Changing a minibinder against a bacterial DUF1801 domain-containing protein

Target, a DUF1801 domain-containing protein: MQTNPKVDEFMDELEHPLKEELQVVRRIILEANPKMTEDIKWGGPTFSYGKNMATLTVRTKKFVHLFFQEGASIKDNSGLLDGDAEHVRVARFHSMEEVEEKKDDLVAVVEEFVRMQEAE

Starting minibinder: MKLSKEEKEEIAEIFEELLEKAKKQADNDDVEEKLEELQLQWEMADDDNVEEQLRIISDLLKVIKKYFQ

Predicted structure:
């Protein structure tokens, strides 16, 4: 797994009470599939394979906020992807314990996204 | 049927103003999250997708009504 220096610099400069949790979520996503890439878009780390999958947003300070622009299209049996909007879903993590509890669910979401992109 | 450049810029300015106001309020996490999510949707929406732009504006007006009377 290789990180993008642009995202590394963003995270190094970031002031966020859950910075360590943000980094663990970032690592989970990148390690879930080596084809995932990252960049800074829309003010935060954005993860992609073919299309953008999700953005870690950093304005909200009380939890890790992972925004899935087309999250409704990703099959998710766990409830990790929250919301009832037509397209958008979010995942929220309030602590390191919650990140670890939801890790396998997040890996499954990443793998499903990659599978969808490869089937296109 | 496209929104003008001026109209899109005005909506973007409204998002930033409301986020600044929400940031200064106690117990503001719910409204700040909602505003950030709508702002991202606005930034991501294609300029040609007027239906999506109007939906985002409608949702923004609901947030304003609920939290910023």
């Amino acid at each position: 797994m290789q990180t993008n220096p642009k995202v590394d610099e963003f995270m190094d400069e970031l002031e966020h009470p859950l910075k360590e949790e943000l980094q663990v979520v970032r690592r989970i996503i990148l390690e879930a599939n080596p084809k995932m890439t990252e960049d800074i878009k829309w003010g935060g780390p954005t993860f992609s394979y073919g299309k953008n999958m999700a953005t870690l947003t950093v304005r909200t300070k009380k939890f890790v906020h992972l925004f899935f622009q087309e999250g409704a299209s990703i099959k998710d049996n766990s409830g990790l992807l929250d919301g009832d909007a037509e397209h958008v879903r979010v995942a929220r993590f309030h602590s390191m314990e919650e990140v670890e509890e939801k890790k396998d669910d997040l890996v499954a979401v990443v793998e499903e996204f990659v599978r969808m992109q490869e089937a296109e | 049927m496209k929104l003008s450049k001026e109209e899109k810029e005005e909506i973007a300015e409204i998002f930033e103003e409301l986020l600044e106001k929400a940031k200064k309020q106690a117990d503001n996490d719910d409204v700040e999250e909602k505003l950030e999510e709508l702002q991202l949707q606005w930034e991501m929406a294609d300029d040609d997708n007027v239906e999506e732009q109007l939906r985002i504006i409608s949702d923004l007006l609901k947030v304003i009504k609920k939290y910023f009377q």

All structures and outcomes described here were computed, and none was measured in an experiment.

The first design combined p.Glu36Trp and p.Glu37Lys in the binder's second helix, and predicted binding was weaker. Glu36 had hydrogen-bonded to the target's Thr57 and Thr60, and Glu37 to its His65. The variant could not be placed reliably, so neither the bulky ring nor the reversed charge could be singled out. The starting design remained the running best.

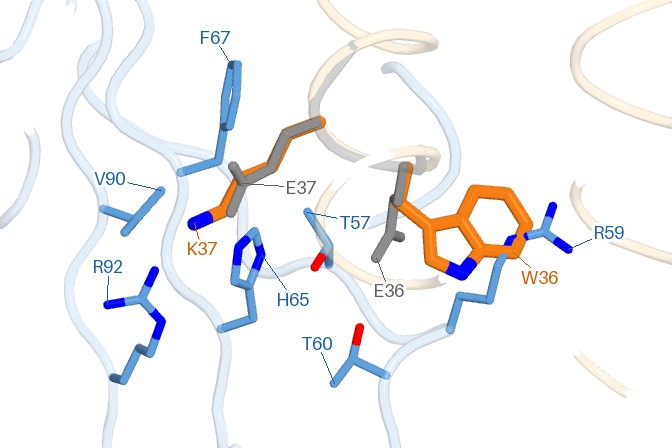
Changes p.Glu36Trp and p.Glu37Lys laid onto the earlier pose, with old side chains gray, new ones orange and target residues, including Thr57, Thr60 and His65, blue. These views use one predicted model apiece and draw its polar contacts as dashes; the text follows the consensus of the predictions, so the two can differ.

With p.Leu40Val, predicted binding was essentially unchanged. Leu40, in the second helix, had touched the target's Trp42 and Phe67, whereas the shorter valine reached only Phe67. The binder's Glu33 also lost its hydrogen bond to target His65. A smaller hydrophobic residue seemed tolerable, but it was not adopted.

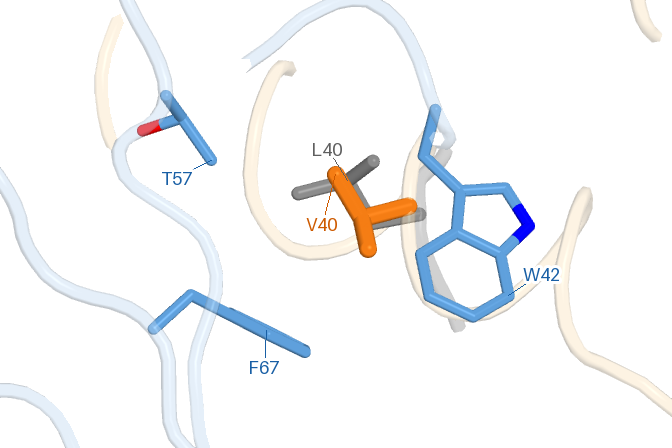
Change p.Leu40Val near target Trp42, Thr57 and Phe67.

At the same position, p.Leu40Lys made predicted binding much weaker and was dropped. No dependable pose emerged. Since both leucine and valine were accepted beside the target's aromatic rings, the likely problem was the cost of burying a charge there.

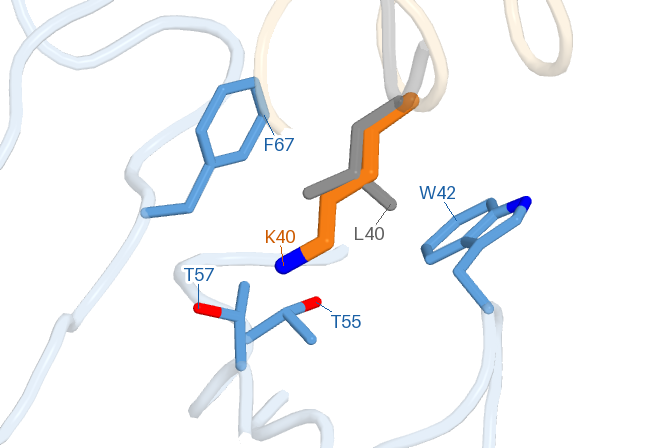
Change p.Leu40Lys laid onto the earlier pose, near target Trp42 and Phe67.

Predicted binding was reduced by p.Glu43Trp, further along that helix. Glu43 had only grazed the target's Trp42. A second indole might in principle stack against it, but the variant's placement was uncertain, and the contacts did not explain the loss. Glutamate stayed.

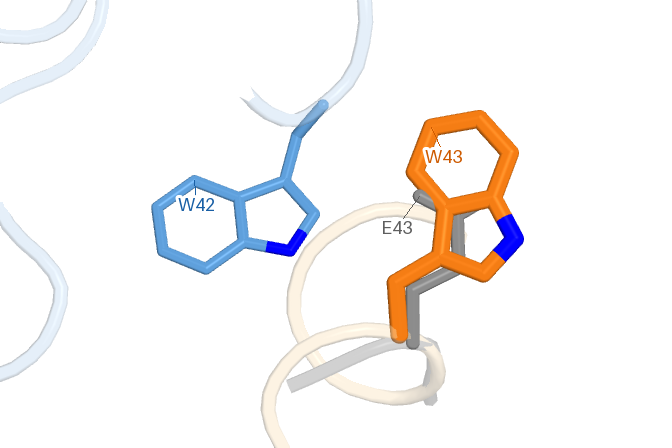
Change p.Glu43Trp beside target Trp42.

Pairing p.Glu32Gln with p.Glu36Met gave weaker predicted binding. Both second-helix glutamates had lain against the target's Arg59, and the pair removed their negative charges along with the hydrogen bonds of Glu36. Without a trustworthy pose, the effects could not be separated, and the starting design stood.

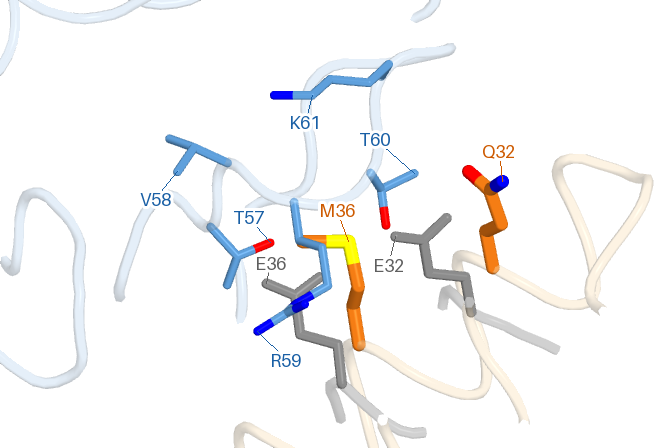
Changes p.Glu32Gln and p.Glu36Met laid onto the earlier pose, near target Thr57, Arg59 and Thr60.

In the first helix, p.Leu19Phe greatly improved predicted binding. Like leucine, phenylalanine rested against the target's Arg59, but an aromatic face can offer arginine a broader surface and a cation–π interaction. The binder's Glu36 also gained hydrogen bonds to the backbone of target Val58 and Thr60, suggesting a snugger fit along that loop. This design became the running best.

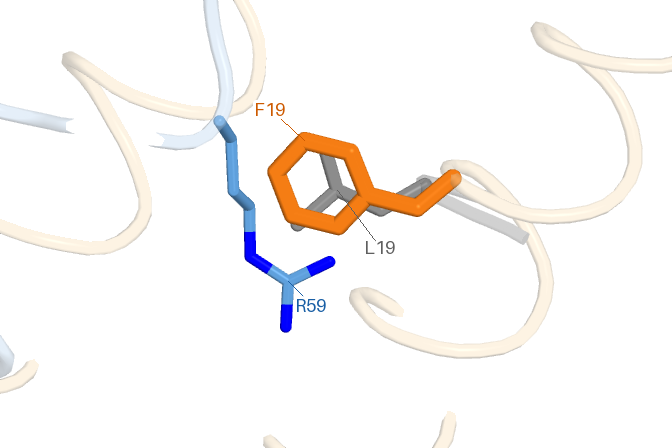
Change p.Leu19Phe beside target Arg59.

The next design added p.Glu37Ile and p.Gln41Glu, and predicted binding was stronger. Isoleucine gave up the hydrogen bond to target His65 but still touched His65, Phe67 and Val90, a largely nonpolar strand surface that may suit it better than a carboxylate. Glu41 kept glutamine's contacts with target Phe67 and Val88. Both changes were carried forward, though their separate contributions were unknown.

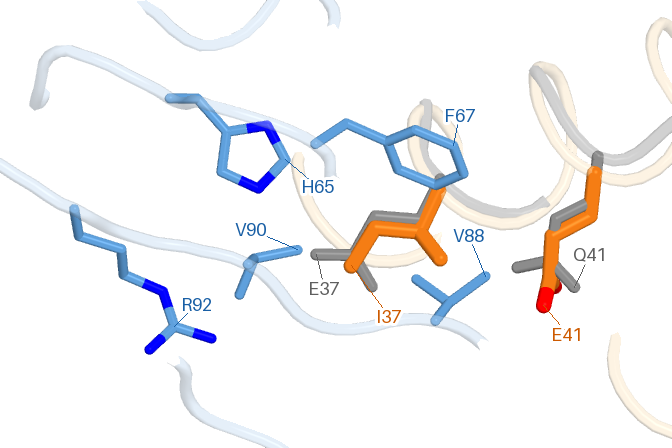
Changes p.Glu37Ile and p.Gln41Glu near target His65, Phe67, Val88 and Val90.

Together, p.Glu16Leu and p.Met44Ala sharply reduced predicted binding. Leu16, in the first helix, lost the salt bridge to target Arg59 and found no lasting partner. Ala44, in the second, still touched target Trp42 and Gln69 but fell short of Phe67, which the binder's Ile37 also stopped touching. Lost charge pairing, thinner hydrophobic cover or both could have been responsible, and neither change was kept.

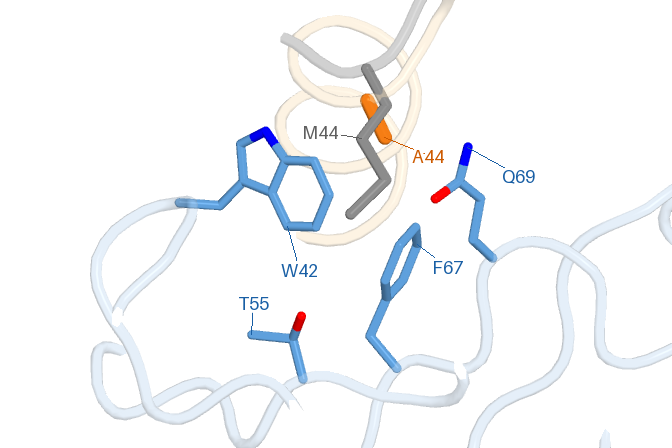
Change p.Met44Ala near target Trp42, Phe67 and Gln69.

Predicted binding improved with p.Glu36Met and p.Glu52Lys, and this design became the running best. The binder shifted on the target. Met36 exchanged glutamate's hydrogen bonds to the stretch from Thr57 to Thr60 for contact with Trp42, Thr55 and Phe67, a fitting place for a flexible nonpolar chain. In the third helix, where Glu52 had no regular partner, lysine formed a salt bridge with target Glu86 and a hydrogen bond with His87.

In the new pose, the binder's Asp27 paired with target Lys62, while its Glu16 let go of Arg59. Met36 had earlier been part of a weaker design, so its value may have depended on the surrounding changes.

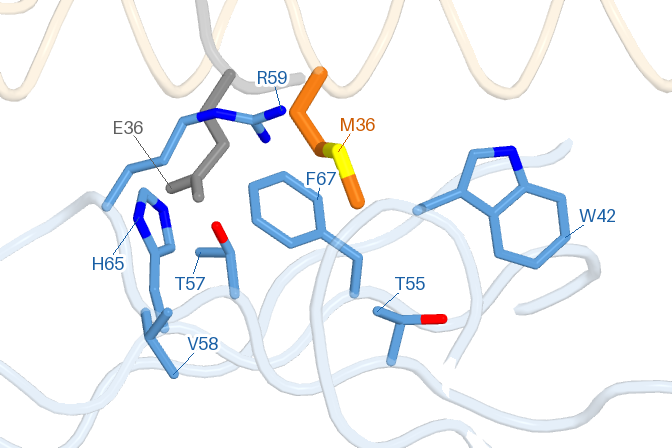
Change p.Glu36Met near target Trp42, Thr55 and Phe67.

The first-helix change p.Lys23Glu left predicted binding about the same. Neither side chain held a consistent contact with the target, which probably explained why reversing the charge mattered little. The running best kept lysine.

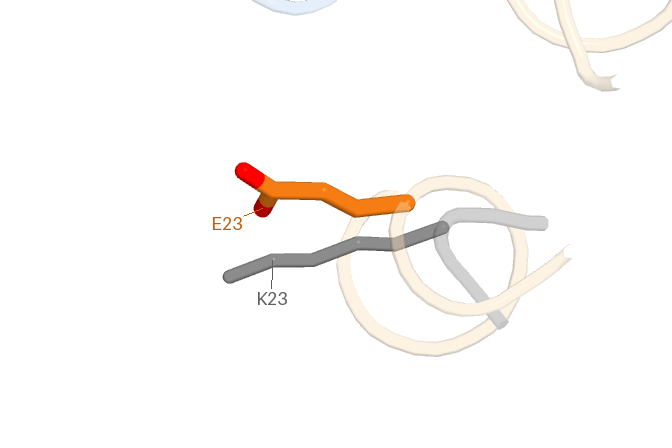
Change p.Lys23Glu, with no target residue close enough to be drawn.

After p.Lys52Tyr, predicted binding was far weaker. Tyrosine merely brushed the target's His87 and Val88, losing the salt bridge to Glu86 and the hydrogen bond to His87. The binder also moved back toward its earlier arrangement, with Glu16 again paired to target Arg59 and Asp27 parted from Lys62. This single change suggested that Lys52 anchored the newer pose, and lysine was retained.

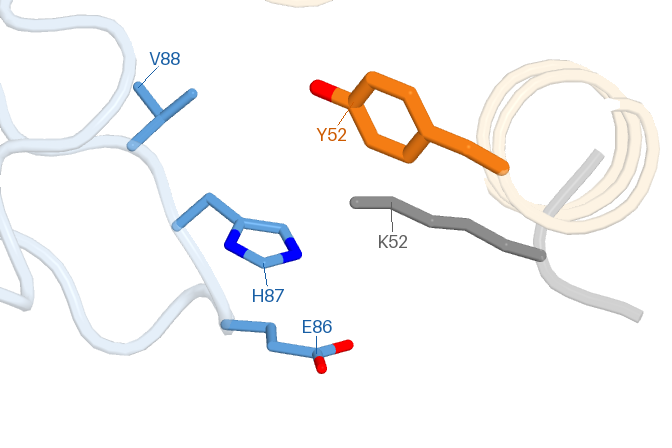
Change p.Lys52Tyr near target Glu86, His87 and Val88.

Stronger predicted binding followed p.Glu32Leu, giving a new running best. Both residues lay against the target's Arg59, so the contacts alone did not account for the gain. Leucine may have covered the nonpolar stem of the arginine better, and it also favors a helix.

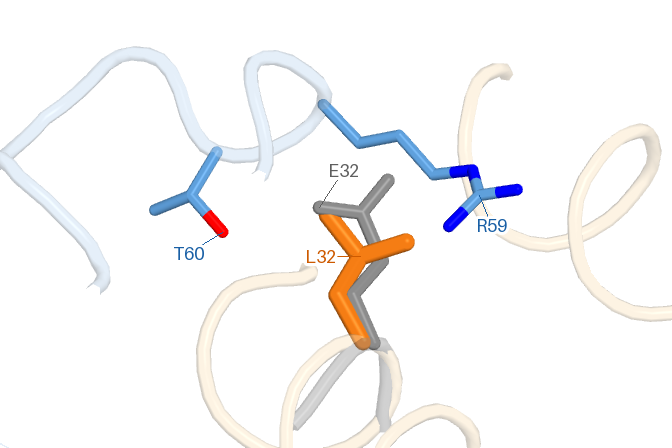
Change p.Glu32Leu near target Arg59 and Thr60.

A design with p.Met36Tyr and p.Lys52Arg had much weaker predicted binding and was discarded. Its position on the target was unresolved. A rigid ring may have fitted poorly where methionine met target Trp42, Thr55 and Phe67, or arginine, despite keeping the charge, may not have matched lysine's geometry at Glu86 and His87.

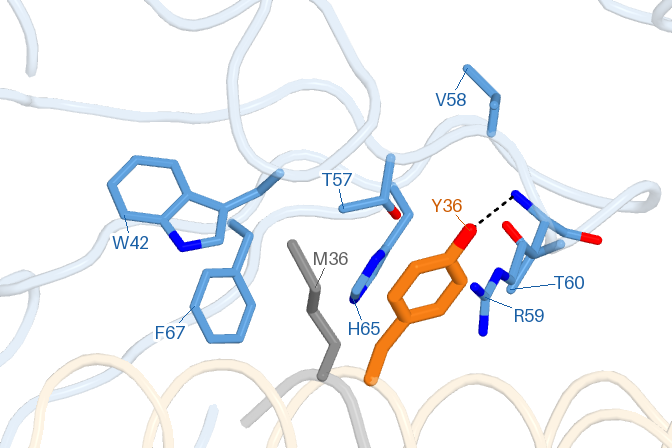
Change p.Met36Tyr near target Trp42, Thr57 and Phe67.

When p.Lys23Glu was combined with p.Lys65Glu, predicted binding was largely unchanged. This time Glu23 formed a salt bridge with the target's Arg59, while position 65, in the binder's third helix, stayed clear of the target. An exposed salt bridge often yields little because water competes for both charges. Neither change was taken up.

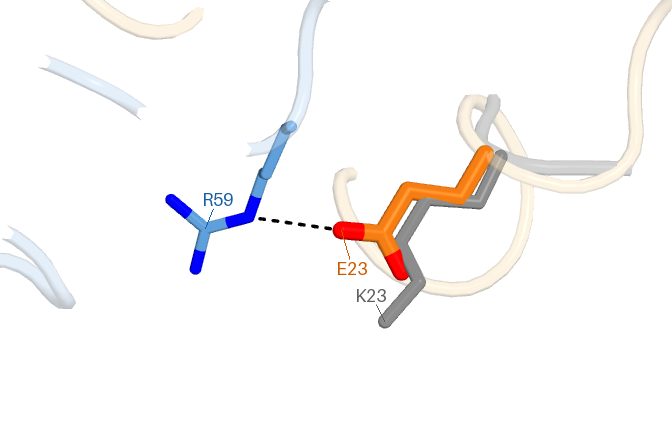
Change p.Lys23Glu beside target Arg59.

The pair p.Phe19Tyr and p.Glu41Gly reduced predicted binding severely, and the running best stood. Since the shift in pose, Glu41 had nestled into the target loop from Ala85 to Val88, hydrogen-bonding to His87 and to the backbone of His87 and Val88, despite the like charge of nearby Glu86. Glycine removed that side chain and tends to loosen helices, while tyrosine added a hydroxyl to the ring that had faced target Arg59. With no credible pose, either could have contributed.

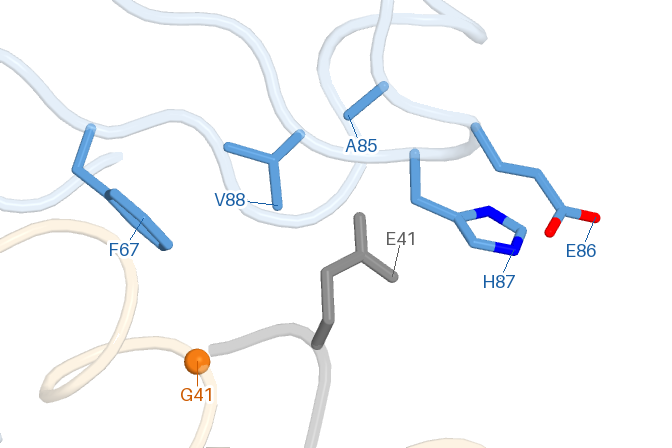
Change p.Glu41Gly near target Phe67 and the loop from Ala85 to Val88.

With p.Glu33Tyr in the second helix, predicted binding was again far weaker, and glutamate was kept. Glu33 had formed a salt bridge with the target's Arg92 and a hydrogen bond with His65, while touching Phe67 and Val90. The variant lacked a reliable pose, but a large neutral ring probably could not replace that charge pairing.

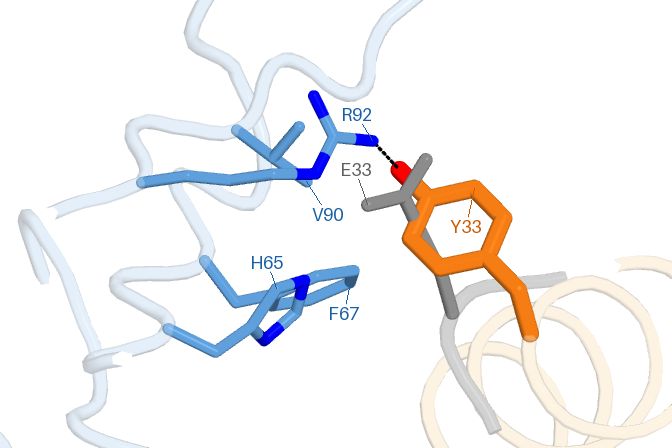
Change p.Glu33Tyr near target His65, Phe67, Val90 and Arg92.

The best design overall carried p.Leu19Phe, p.Glu32Leu, p.Glu36Met, p.Glu37Ile, p.Gln41Glu and p.Glu52Lys. Its predicted binding was much stronger than that of the starting design, and its interface was modelled with confidence.

Final minibinder: MKLSKEEKEEIAEIFEELFEKAKKQADNDDVLEKLMILQLEWEMADDDNVEKQLRIISDLLKVIKKYFQ

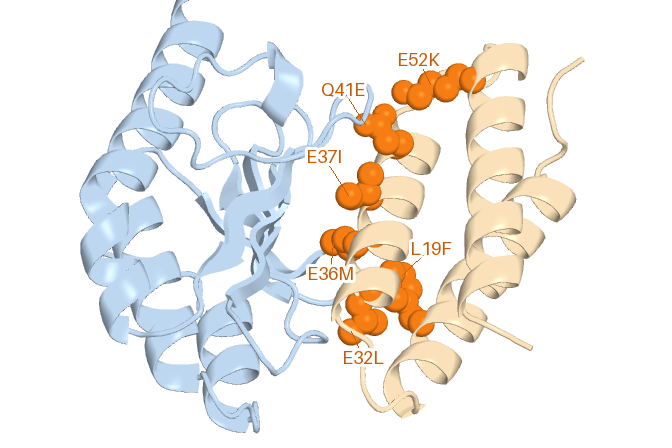
The final complex, with the target pale blue, the binder pale orange and side chains that differ from the start shown as orange spheres.

For this target, the predictions favored a helix laying nonpolar side chains across Trp42, Phe67, Val88 and Val90. The binder's Met36, Ile37 and Leu40 supplied them, with Met44 alongside at target Gln69 and His87. Target Arg59 was best served by the binder's aromatic Phe19 and aliphatic Leu32, whereas an added salt bridge from position 23 brought no clear benefit.

Around this center, the predictions favored specific polar partners: binder Glu33 for target Arg92 and His65, and binder Lys52 for target Glu86 and His87. The modelled interface also used binder Glu41 at the His87 loop, Arg55 at target Glu86, and Asp27 and Asp29 at target Lys62. The clearest things to avoid were lysine at binder position 40, tyrosine at 33 or 52, and tryptophan at 43. Large rings at 36, glycine at 41 and alanine at 44 were also disfavored, though each was tested only alongside another change.